The target is a phage gp6-like head-tail connector protein.

Target sequence: MVSKTKIDIVNSALVLVGDNPITSLDDQTTQALVANTLLDDIVEAELFETRWRFALNTSVSTFVSSKTHPTGLGVFQIPSGTIRIWNVLERGKSVLGEWEMEGDKLLIDADANSDIAIERTVEPHVAYWPPHFRMAIIHALAAVFCMGLTDNDDKSKLLSAVGDTYRRKARAQDSGQSTPRVVNTSQMLASRRGVRSGNEGLI

Starting antibody Fv, numbered sequentially along each chain: VH: QVQLVESGGGLVQPGGSLRLSCAASGLTLSYYLMNWVRQAPGKGLEWVSVIKNSRYINYADSVKGRFTISRHNSKNTLYLEMNSLRPEDTAVYYCARDNGDTWSAMAVWGQGTTVTVSS VL: DIQLTQSPSSLSASVGDRVTITCQASQDINGVLNWYQQKPGKAPKLLIYDADNLHTGVPSRFSASGSGTDFTFTISSLQPEDIATYYCQHGPEHPGSDFTFGGGTKVEIK

Structure prediction before any mutation:
């Protein structure tokens, strides 16, 4: 059973700056306001910047038959929860042609008969974040608290530097998990927007 | 006082449309994953839709393409727009908020609003 | 797709009995499983989240455990007010994933 939660992450960051914990996201405190404003953005930015294996997901991109694009390219739906697209696959192989994003749509030279999937970053349930990634987020949030709550530039820079160290460690630990889980290949390709097949995007 | 209150239910003919509202008090909807869950008469719970923000919206296969979840932050209100309604959409519809610690558990529920789809 | 199978679909027990309900997932769900109580005509009420965490204000006679695919919910000493239908629920694995409910277990007093 996982014991770490979003409030645990926030309160860990508050301990690092010597401030009082919160009990709820709805607390009427500056600490809760800062957390609610910035935590999700910090996490999404960190997930966007690196191809984190623990956050990778391959999902079907369904042809949108009701739309016609002026370029003549096929229009495909980008699945919900996509933070970043790393690769577009047709029949399990990277497509040779270019692809583009337009809003929540993927534009590619393919049609309704094409089996299009994307390799993407999603945000896993907080309980499954690797320890070094969790620590990197805690320190990033603590640096923000330090600037916003304590006006201590030197401590904020130190917390950012420690956070960078945890970020590097998290990347090293993540890269050591190079072998994909074999049992999930067909389930990953069968996954659809709004349908769950036991997606192993949570580690 | 944390409270969710659903409204907008009623009787509608097949093929019709309806918009449900869920007004929140004592909590800020944008901080949480918000869900719609329905329960047909005499049946179990069925998840319908979830929203966190514009990037994180999802629907059950049974309603995808027909239902649209949305949120108005300044009104602190969650919506479910239901189109092309079918008799099997007849149910009590609940809105539900996560527990604030994880995204999965629904800790705060409204009383529900009843939707009946019949000719 | 993850499917949840609750067993039994209904049961009857006497006041004071230990009641056990199981929920089996079609695949490993890493303990992301919650338990709800629903009394007739009322909204569901969260009892236990993330496999074994008791929600605030829930009596200690309720407990749960499990990992992987097999999860168990227990009422240590059944009380008259525990007559209800109990549901397990999984999801999401990530924001934008589906949620799934089990079929429910109706608990009655003999």
């Amino acid at each position: 059973m996982v014991s770490k939660t979003k409030i645990d992450i926030v309160n860990s960051a508050l301990v690092l700056v010597g401030d009082n914990p919160i009990t709820s996201l709805d607390d009427q405190t500056t600490q809760a306001l800062v957390a609610n404003t910035l935590l999700d953005d910090i996490v999404e930015a960190e997930l966007f910047e690196t191809r984190w294996r623990f956050a990778l997901n391959t999902s079907v991109s369904t042809f949108v038959s009701s739309k016609t694009h002026p370029t003549g390219l096929g229009v495909f739906q980008i699945p919900s929860g996509t933070i970043r697209i790393w690769n577009v696959l047709e029949r399990g192989k990277s497509v040779l042609g270019e692809w583009e994003m337009e809003g929540d749509k993927l534009l590619i030279d393919a049609d309704a008969n094409s089996d299009i999937a994307i390799e993407r970053t999603v945000e896993p349930h907080v309980a499954y974040w690797p320890p070094h990634f969790r620590m990197a987020i805690i320190h990033a949030l603590a640096a923000v608290f330090c600037m916003g709550l304590t006006d201590n530039d030197d401590k904020s820079k130190l917390l950012s530097a420690v956070g960078d160290t945890y970020r590097r460690k998290a990347r090293a630990q993540d890269s050591g998990q190079s072998t994909p889980r074999v049992v999930n290949t067909s389930q990953m390709l069968a996954s659809r927007r709004g349908v769950r097949s036991g997606n192993e995007g949570l580690i | 006082q944390v409270q969710l209150v659903e409204s907008g239910g009623g009787l509608v003919q097949p093929g019709g449309s309806l918009r449900l509202s869920c007004a929140a008090s004592g909590l800020t909807l944008s901080y949480y994953l918000m869900n719609w869950v329905r329960q047909a008469p005499g049946k179990g719970l069925e998840w319908v839709s979830v929203i966190k923000n514009s990037r994180y919206i999802n629907y059950a296969d049974s309603v995808k393409g027909r239902f649209t979840i949305s949120r108005h932050n300044s009104k602190n209100t969650l919506y479910l727009e239901m189109n092309s309604l079918r008799p099997e959409d007849t149910a009590v519809y609940y809105c539900a908020r996560d527990n604030g610690d994880t995204w999965s558990a629904m800790a705060v529920w409204g009383q529900g609003t009843t939707v009946t789809v019949s000719s | 797709d993850i499917q949840l199978t609750q067993s039994p679909s209904s049961l009857s027990a006497s006041v004071g009995d230990r009641v056990t309900i199981t929920c089996q997932a079609s695949q490993d769900i890493n303990g992301v499983l919650n338990w709800y109580q629903q009394k007739p005509g009322k909204a569901p009420k969260l009892l236990i989240y993330d496999a074994d965490n008791l929600h605030t204000g829930v009596p200690s006679r309720f407990s749960a455990s499990g990992s992987g695919t097999d999860f168990t919910f227990t009422i240590s000493s059944l009380q008259p007010e525990d007559i209800a239908t109990y549901y397990c629920q999984h999801g999401p694995e990530h924001p934008g994933s589906d949620f799934t409910f089990g079929g429910g277990t109706k608990v009655e007093i003999k």

All structures and binding outcomes here are computed predictions, not laboratory measurements.

## Design 1

Heavy Tyr32 hydrogen-bonds to target Asp26, heavy Thr102 rests against target His125, and light Ser97 has no steady contact. What happens with heavy Y32N + T102V and light S97D?

Result: The design comes out behind in the prediction and cannot be placed reliably. The shorter Asn32 may not reach Asp26, though any of the substitutions could be responsible.

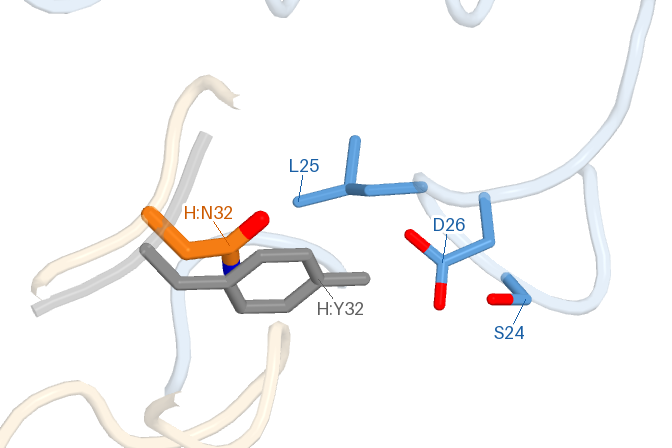
Heavy Y32N near target Leu25 and Asp26, with the old side chain gray, the new one orange and the target blue. In every panel, a dashed line is a polar contact in that particular model; the description keeps to bonds found in a majority of the models.

## Design 2

Heavy Thr28 makes a backbone hydrogen bond to target Asp26, light Asn30 to target Tyr128, and light Glu93 to target His125. How does heavy T28E with light N30R + E93D fare?

Result: The calculation favors it, making it the baseline. The pose shifts, Glu28 has no steady contact, and Arg30 touches Tyr128 without the bond. Asp93 keeps the His125 link and adds hydrogen bonding and packing with Tyr128, a possible source of the gain.

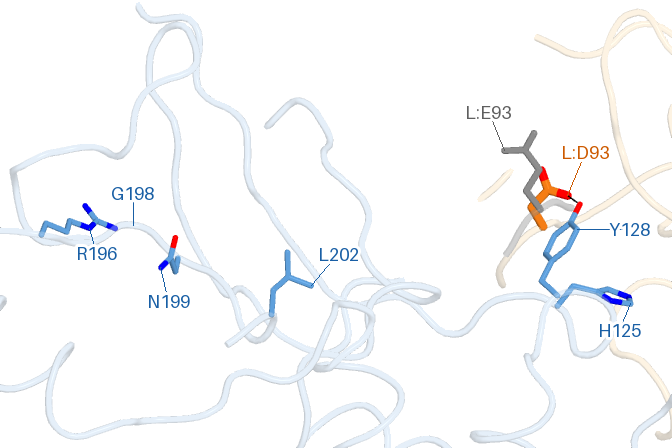
Light E93D near target His125 and Tyr128.

## Design 3

Light Gly31 has no steady contact, while light Val32 lies against target His125 and Tyr128. What does light G31I + V32L do?

Result: The pair is predicted to strengthen binding and is carried forward. Ile31 meets Tyr128 through packing and a backbone hydrogen bond, and Leu32 retains both partners. Larger hydrophobic side chains probably cover these rings better.

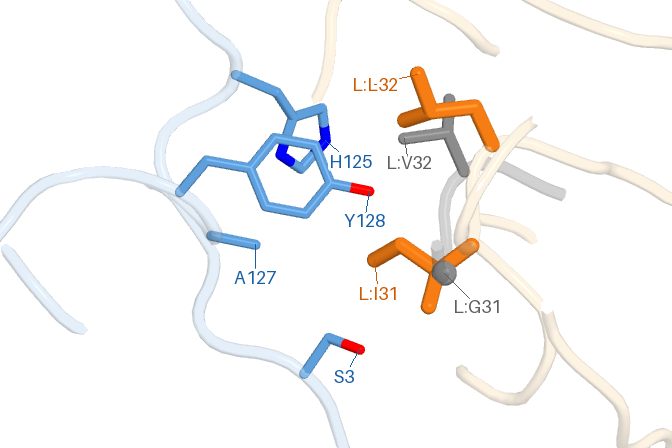
Light G31I + V32L near target His125, Ala127 and Tyr128.

## Design 4

Heavy Arg55 forms a salt bridge with target Glu44, heavy Tyr56 touches target Gly81, and heavy Asp101 hydrogen-bonds to target Thr5, Lys6 and Ile7. Light Gly96 grazes target Ser80 and Gly81. What about heavy R55I + Y56H + D101T with light G96L?

Result: It falls far behind in the prediction, with no dependable pose. Removing the charges of both Arg55 and Asp101 is a plausible cause.

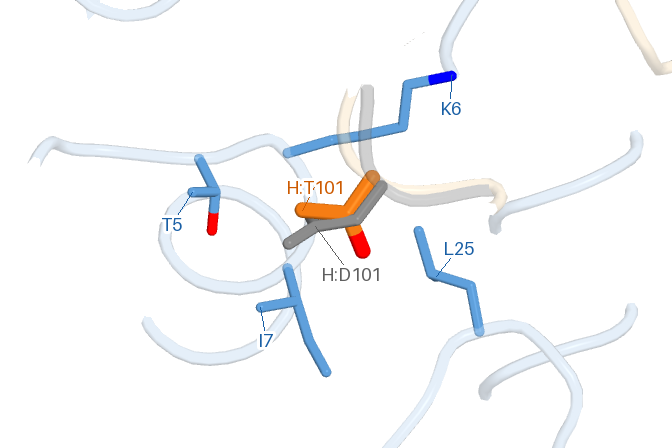
Heavy D101T, overlaid on the earlier pose, near target Thr5, Lys6 and Ile7.

## Design 5

Heavy Tyr31, Tyr56 and Thr102 contact target Asn36, Gly81 and His125 respectively, and framework residue light Tyr49 brushes target Thr5. How does heavy Y31R + Y56F + T102N with light Y49Q compare?

Result: The calculation disfavors it. Arg31 still meets Asn36, but Phe56 and Asn102 only skim the target. Losing the hydrogen bond from Thr102 to His125 may contribute.

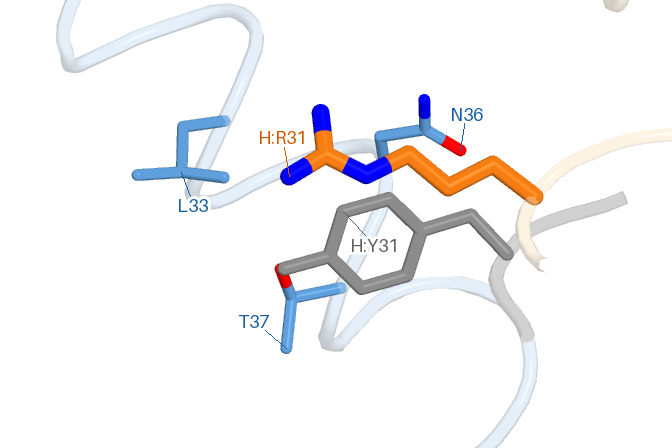
Heavy Y31R near target Leu33, Asn36 and Thr37.

## Design 6

Heavy Ile57 makes a backbone hydrogen bond to target Ser80, and heavy Asp101 holds target Thr5 through Ile7. What follows from heavy I57L + D101P?

Result: Binding is predicted to weaken sharply. Leu57 preserves its bond, whereas Pro101 merely touches Thr5. Proline has neither a carboxylate nor a backbone NH, which probably explains the lost hydrogen bonds.

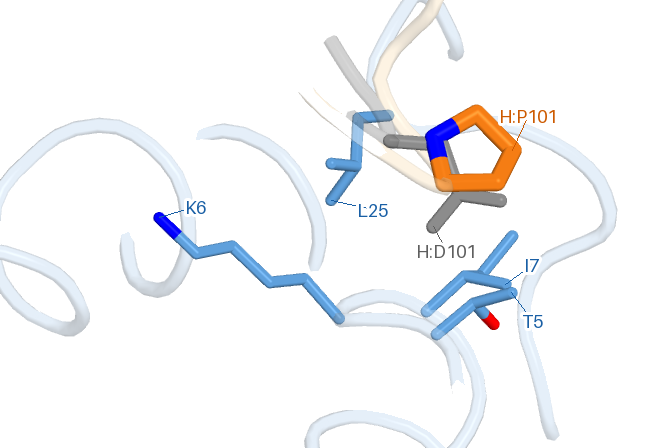
Heavy D101P near target Thr5, Lys6 and Ile7.

## Design 7

Heavy Tyr56 sits against target Gly81, light Ile31 against target Tyr128, and heavy Asn99 has no steady partner. What is the effect of heavy Y56K + N99E with light I31R?

Result: It is strongly disfavored by the calculation, and its placement is uncertain. Charges may be costly to bury at these sites, but no culprit can be singled out.

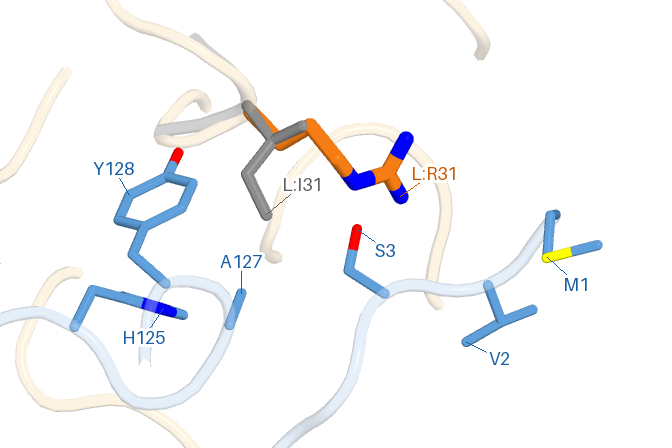
Light I31R, overlaid on the earlier pose, near target Ser3, Ala127 and Tyr128.

## Design 8

Heavy Trp103 covers target Glu123 through His125, and heavy Ala107 has no steady contact. Light His94 touches target Val122, and light Pro95 grazes Glu123. Where does heavy W103Y + A107G with light H94Y + P95F land?

Result: It comes out ahead in the prediction and becomes the baseline. Tyr103 hydrogen-bonds to the His125 backbone, and Tyr94 stays on Val122. Phe95 presses against Glu123 and forms a backbone bond with it, possibly using the NH that proline lacks. The credit cannot be divided among the substitutions.

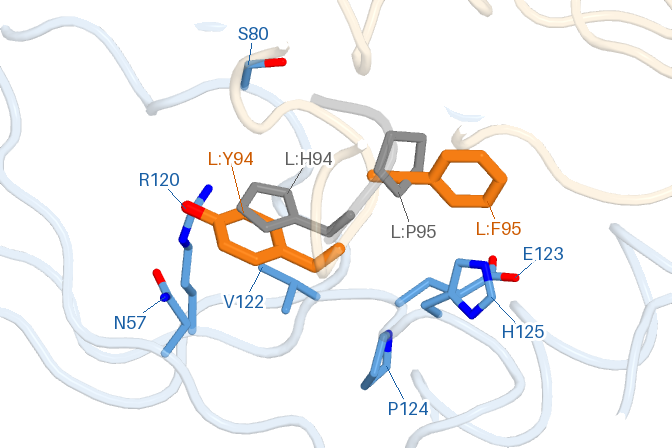
Light H94Y + P95F near target Val122, Glu123 and Pro124.

## Design 9

Heavy Asp101 grips target Thr5 through Ile7, and light Asn53 skims the target's N-terminus. Light Leu32 meets target His125 and Tyr128, and light Tyr94 meets target Val122. How about heavy D101S with light L32Y + N53M + Y94M?

Result: Predicted binding is much weaker, and no reliable pose emerges. Serine may be unable to reproduce Asp101's hydrogen bonds, and Tyr32 could crowd its site.

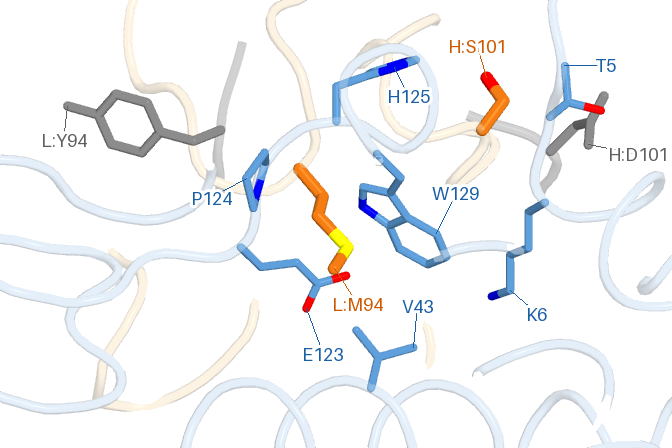
Light Y94M and heavy D101S, overlaid on the earlier pose, near target Thr5, Lys6 and Glu123.

## Design 10

Heavy Ser54 has no steady contact, and heavy Ile57 bonds to target Ser80. Light Asn53 brushes target Ser3 and Thr5, and light Phe95 engages target Glu123. What comes of heavy S54N + I57L with light N53R + F95Y?

Result: The prediction is essentially level, so the baseline stays. Leu57 and Tyr95 keep their predecessors' contacts. Arg53 adds a salt bridge to target Asp8 and a bond to the Ser3 backbone, yet no net gain follows.

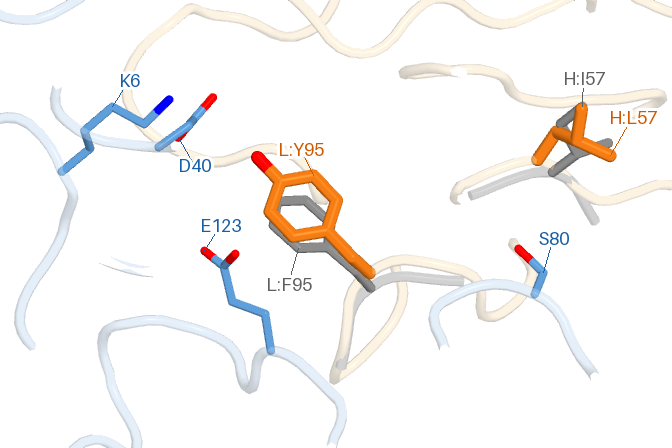
Light F95Y and heavy I57L near target Ser80 and Glu123.

## Design 11

Heavy Tyr31 rests on target Asn36, heavy Arg55 pairs with target Glu44, and light Pro92 grazes target His125. What does heavy Y31E + R55K with light P92R bring?

Result: The calculation puts it far behind, without a trustworthy pose. Lysine keeps the charge but may miss arginine's geometry, and replacing Pro92 could loosen its loop.

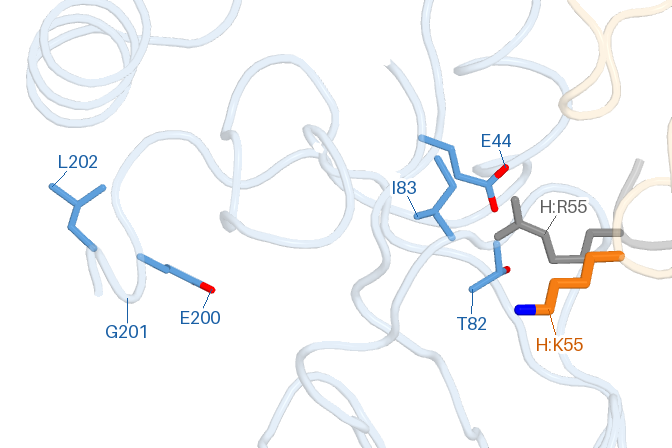
Heavy R55K near target Glu44, Thr82 and Ile83.

## Design 12

Heavy Glu28 has no steady partner, while heavy Tyr31 contacts target Asn36. How does heavy E28T + Y31N do?

Result: Predicted binding hardly changes, and the baseline is kept. Asn31 still touches Asn36, and heavy Tyr32 gains a hydrogen bond to it. A ring at position 31 appears dispensable.

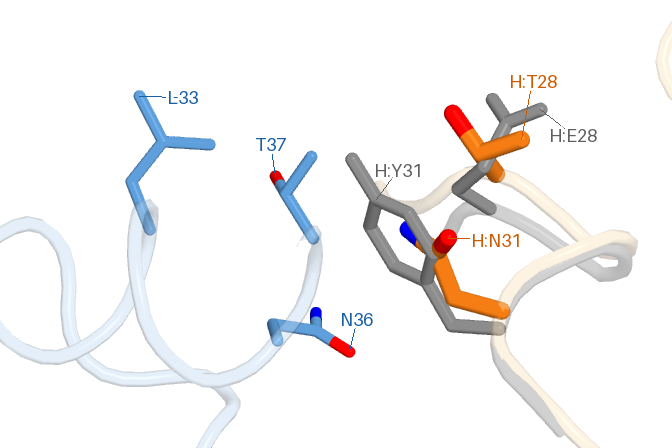
Heavy E28T + Y31N near target Leu33, Asn36 and Thr37.

## Design 13

Heavy Tyr103 and light Asp93 bond to target His125, and light Arg30 touches target Tyr128. Light Ile31 now only skims target Met1, Ser3 and Ala127. What happens with heavy Y103W and light R30N + I31D + D93E?

Result: It ties with the baseline in the prediction and is not adopted. The restored Trp103, Asn30 and Glu93 all contact the same patch, while Asp31 bonds to the Ser3 backbone. These positions seem flexible, although gains and losses could be cancelling.

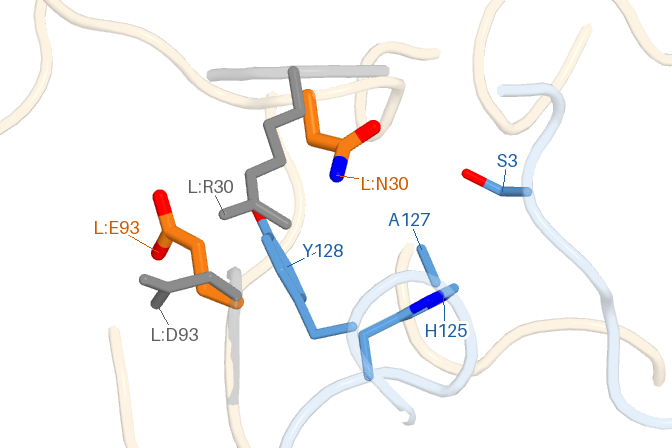
Light R30N + D93E near target His125 and Tyr128.

## Design 14

Heavy Tyr31 lies against target Asn36, and neither heavy Glu28 nor light Ser97 has a steady contact. What if heavy E28T + Y31N is joined by light S97A?

Result: The calculation shows no preference, leaving the baseline in place. Asn31 bonds to the Asn36 backbone, and Ala97 makes no steady contact. Comparison with design 12 suggests that the Ser97 hydroxyl matters little.

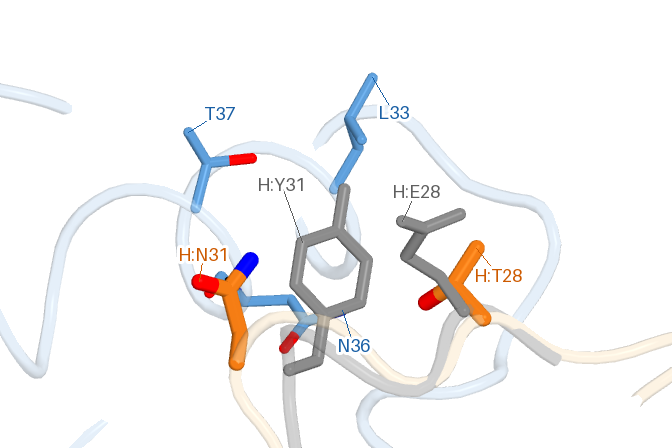
Heavy E28T + Y31N near target Asn36 and Thr37.

## Design 15

Heavy Ile57 bonds to target Ser80, and heavy Asp101 to target Thr5 through Ile7. Light Asp52 brushes target Met1 and Ser3, and light Tyr94 covers target Val122. How does heavy I57V + D101S with light D52N + Y94V compare?

Result: A large loss of binding is predicted. Both valines keep the old contacts, but Ser101 loses the hydrogen bonds to Thr5 and Ile7, and heavy Tyr103 leaves target His125. New contacts elsewhere apparently fail to compensate.

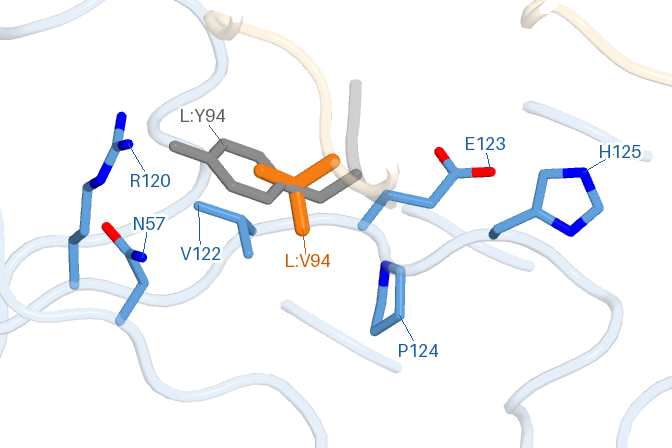
Light Y94V near target Val122 and Pro124.

## Design 16

Heavy Tyr31 touches target Asn36, heavy Arg55 pairs with target Glu44, and light Pro92 skims target His125. What about heavy Y31H + R55L with light P92N?

Result: This design trails in the prediction. The pose shifts, His31 moves to target Thr37, and uncharged Leu55 gives up the salt bridge. Heavy Tyr103 and light Asp93 also lose their bonds to His125, which probably adds to the cost.

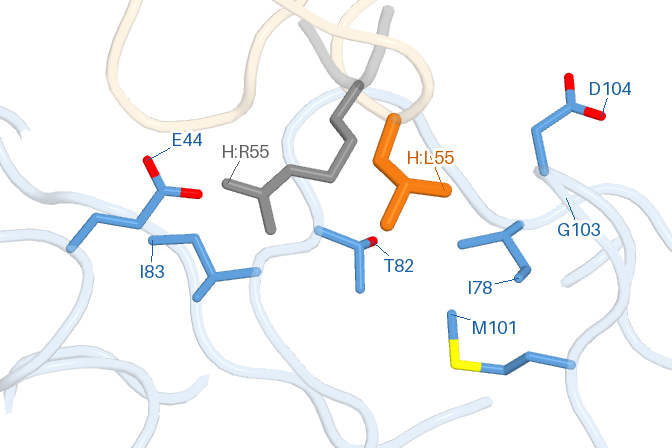
Heavy R55L near target Glu44, Thr82 and Asp104.

## Design 17

Heavy Tyr31 meets target Asn36, heavy Tyr103 holds target His125, and light Asp98 has no steady partner. What is the effect of heavy Y31N + Y103K with light D98W?

Result: It is predicted to weaken binding. Trp98 reaches target Ser80, but the pose shifts, Lys103 only grazes target Glu123, and light Asp93 and Phe95 lose their backbone bonds. Since Y31N was tolerated earlier, the lost ring at 103 or the bulk of Trp98 is the likelier cause.

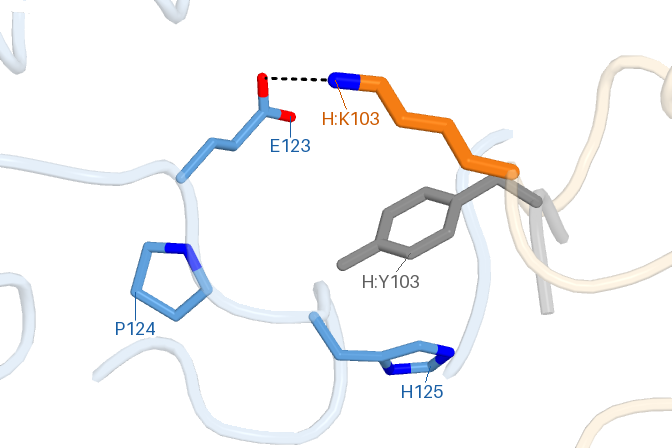
Heavy Y103K near target Glu123, Pro124 and His125.

## What the predictions favor

Design 8 is the best overall, combining the substitutions of designs 2, 3 and 8. It comes out far ahead of the start in the prediction, with moderate confidence in its interface.

Final sequence: VH: QVQLVESGGGLVQPGGSLRLSCAASGLELSYYLMNWVRQAPGKGLEWVSVIKNSRYINYADSVKGRFTISRHNSKNTLYLEMNSLRPEDTAVYYCARDNGDTYSAMGVWGQGTTVTVSS VL: DIQLTQSPSSLSASVGDRVTITCQASQDIRILLNWYQQKPGKAPKLLIYDADNLHTGVPSRFSASGSGTDFTFTISSLQPEDIATYYCQHGPDYFGSDFTFGGGTKVEIK

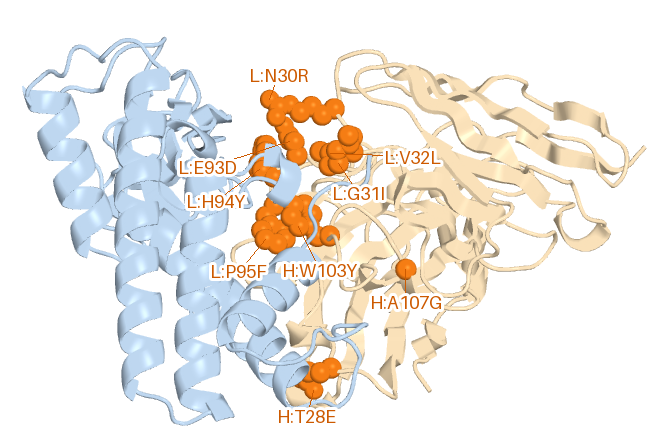
The final complex, with the target pale blue, the binder pale orange and side chains that differ from the start as orange spheres.

The predictions favor close coverage of target Val122 through Tyr128. That means an aromatic residue at heavy 103 (Tyr or Trp) and light 95 (Phe or Tyr), with Leu at light 32 and Tyr at light 94. Heavy Thr102 hydrogen-bonds to His125, while light 93 (Asp or Glu) and 95 supply backbone bonds.

Polar anchors hold the rest. Heavy Asp101 engages target Thr5 through Ile7, and heavy Arg55 pairs with target Glu44. Every design replacing either falls behind, though always alongside other substitutions. The model also pairs heavy Lys52 with target Asp40, and heavy Tyr32 and Arg97 with target Asp26. Heavy Lys52 and Arg97 are never varied.

Heavy 28, 31 and 57 and light 30 and 31 accept some variation. The calculations argue against removing the anchors, giving up the ring at heavy 103, or trading the bonds around target His125 for new contacts elsewhere.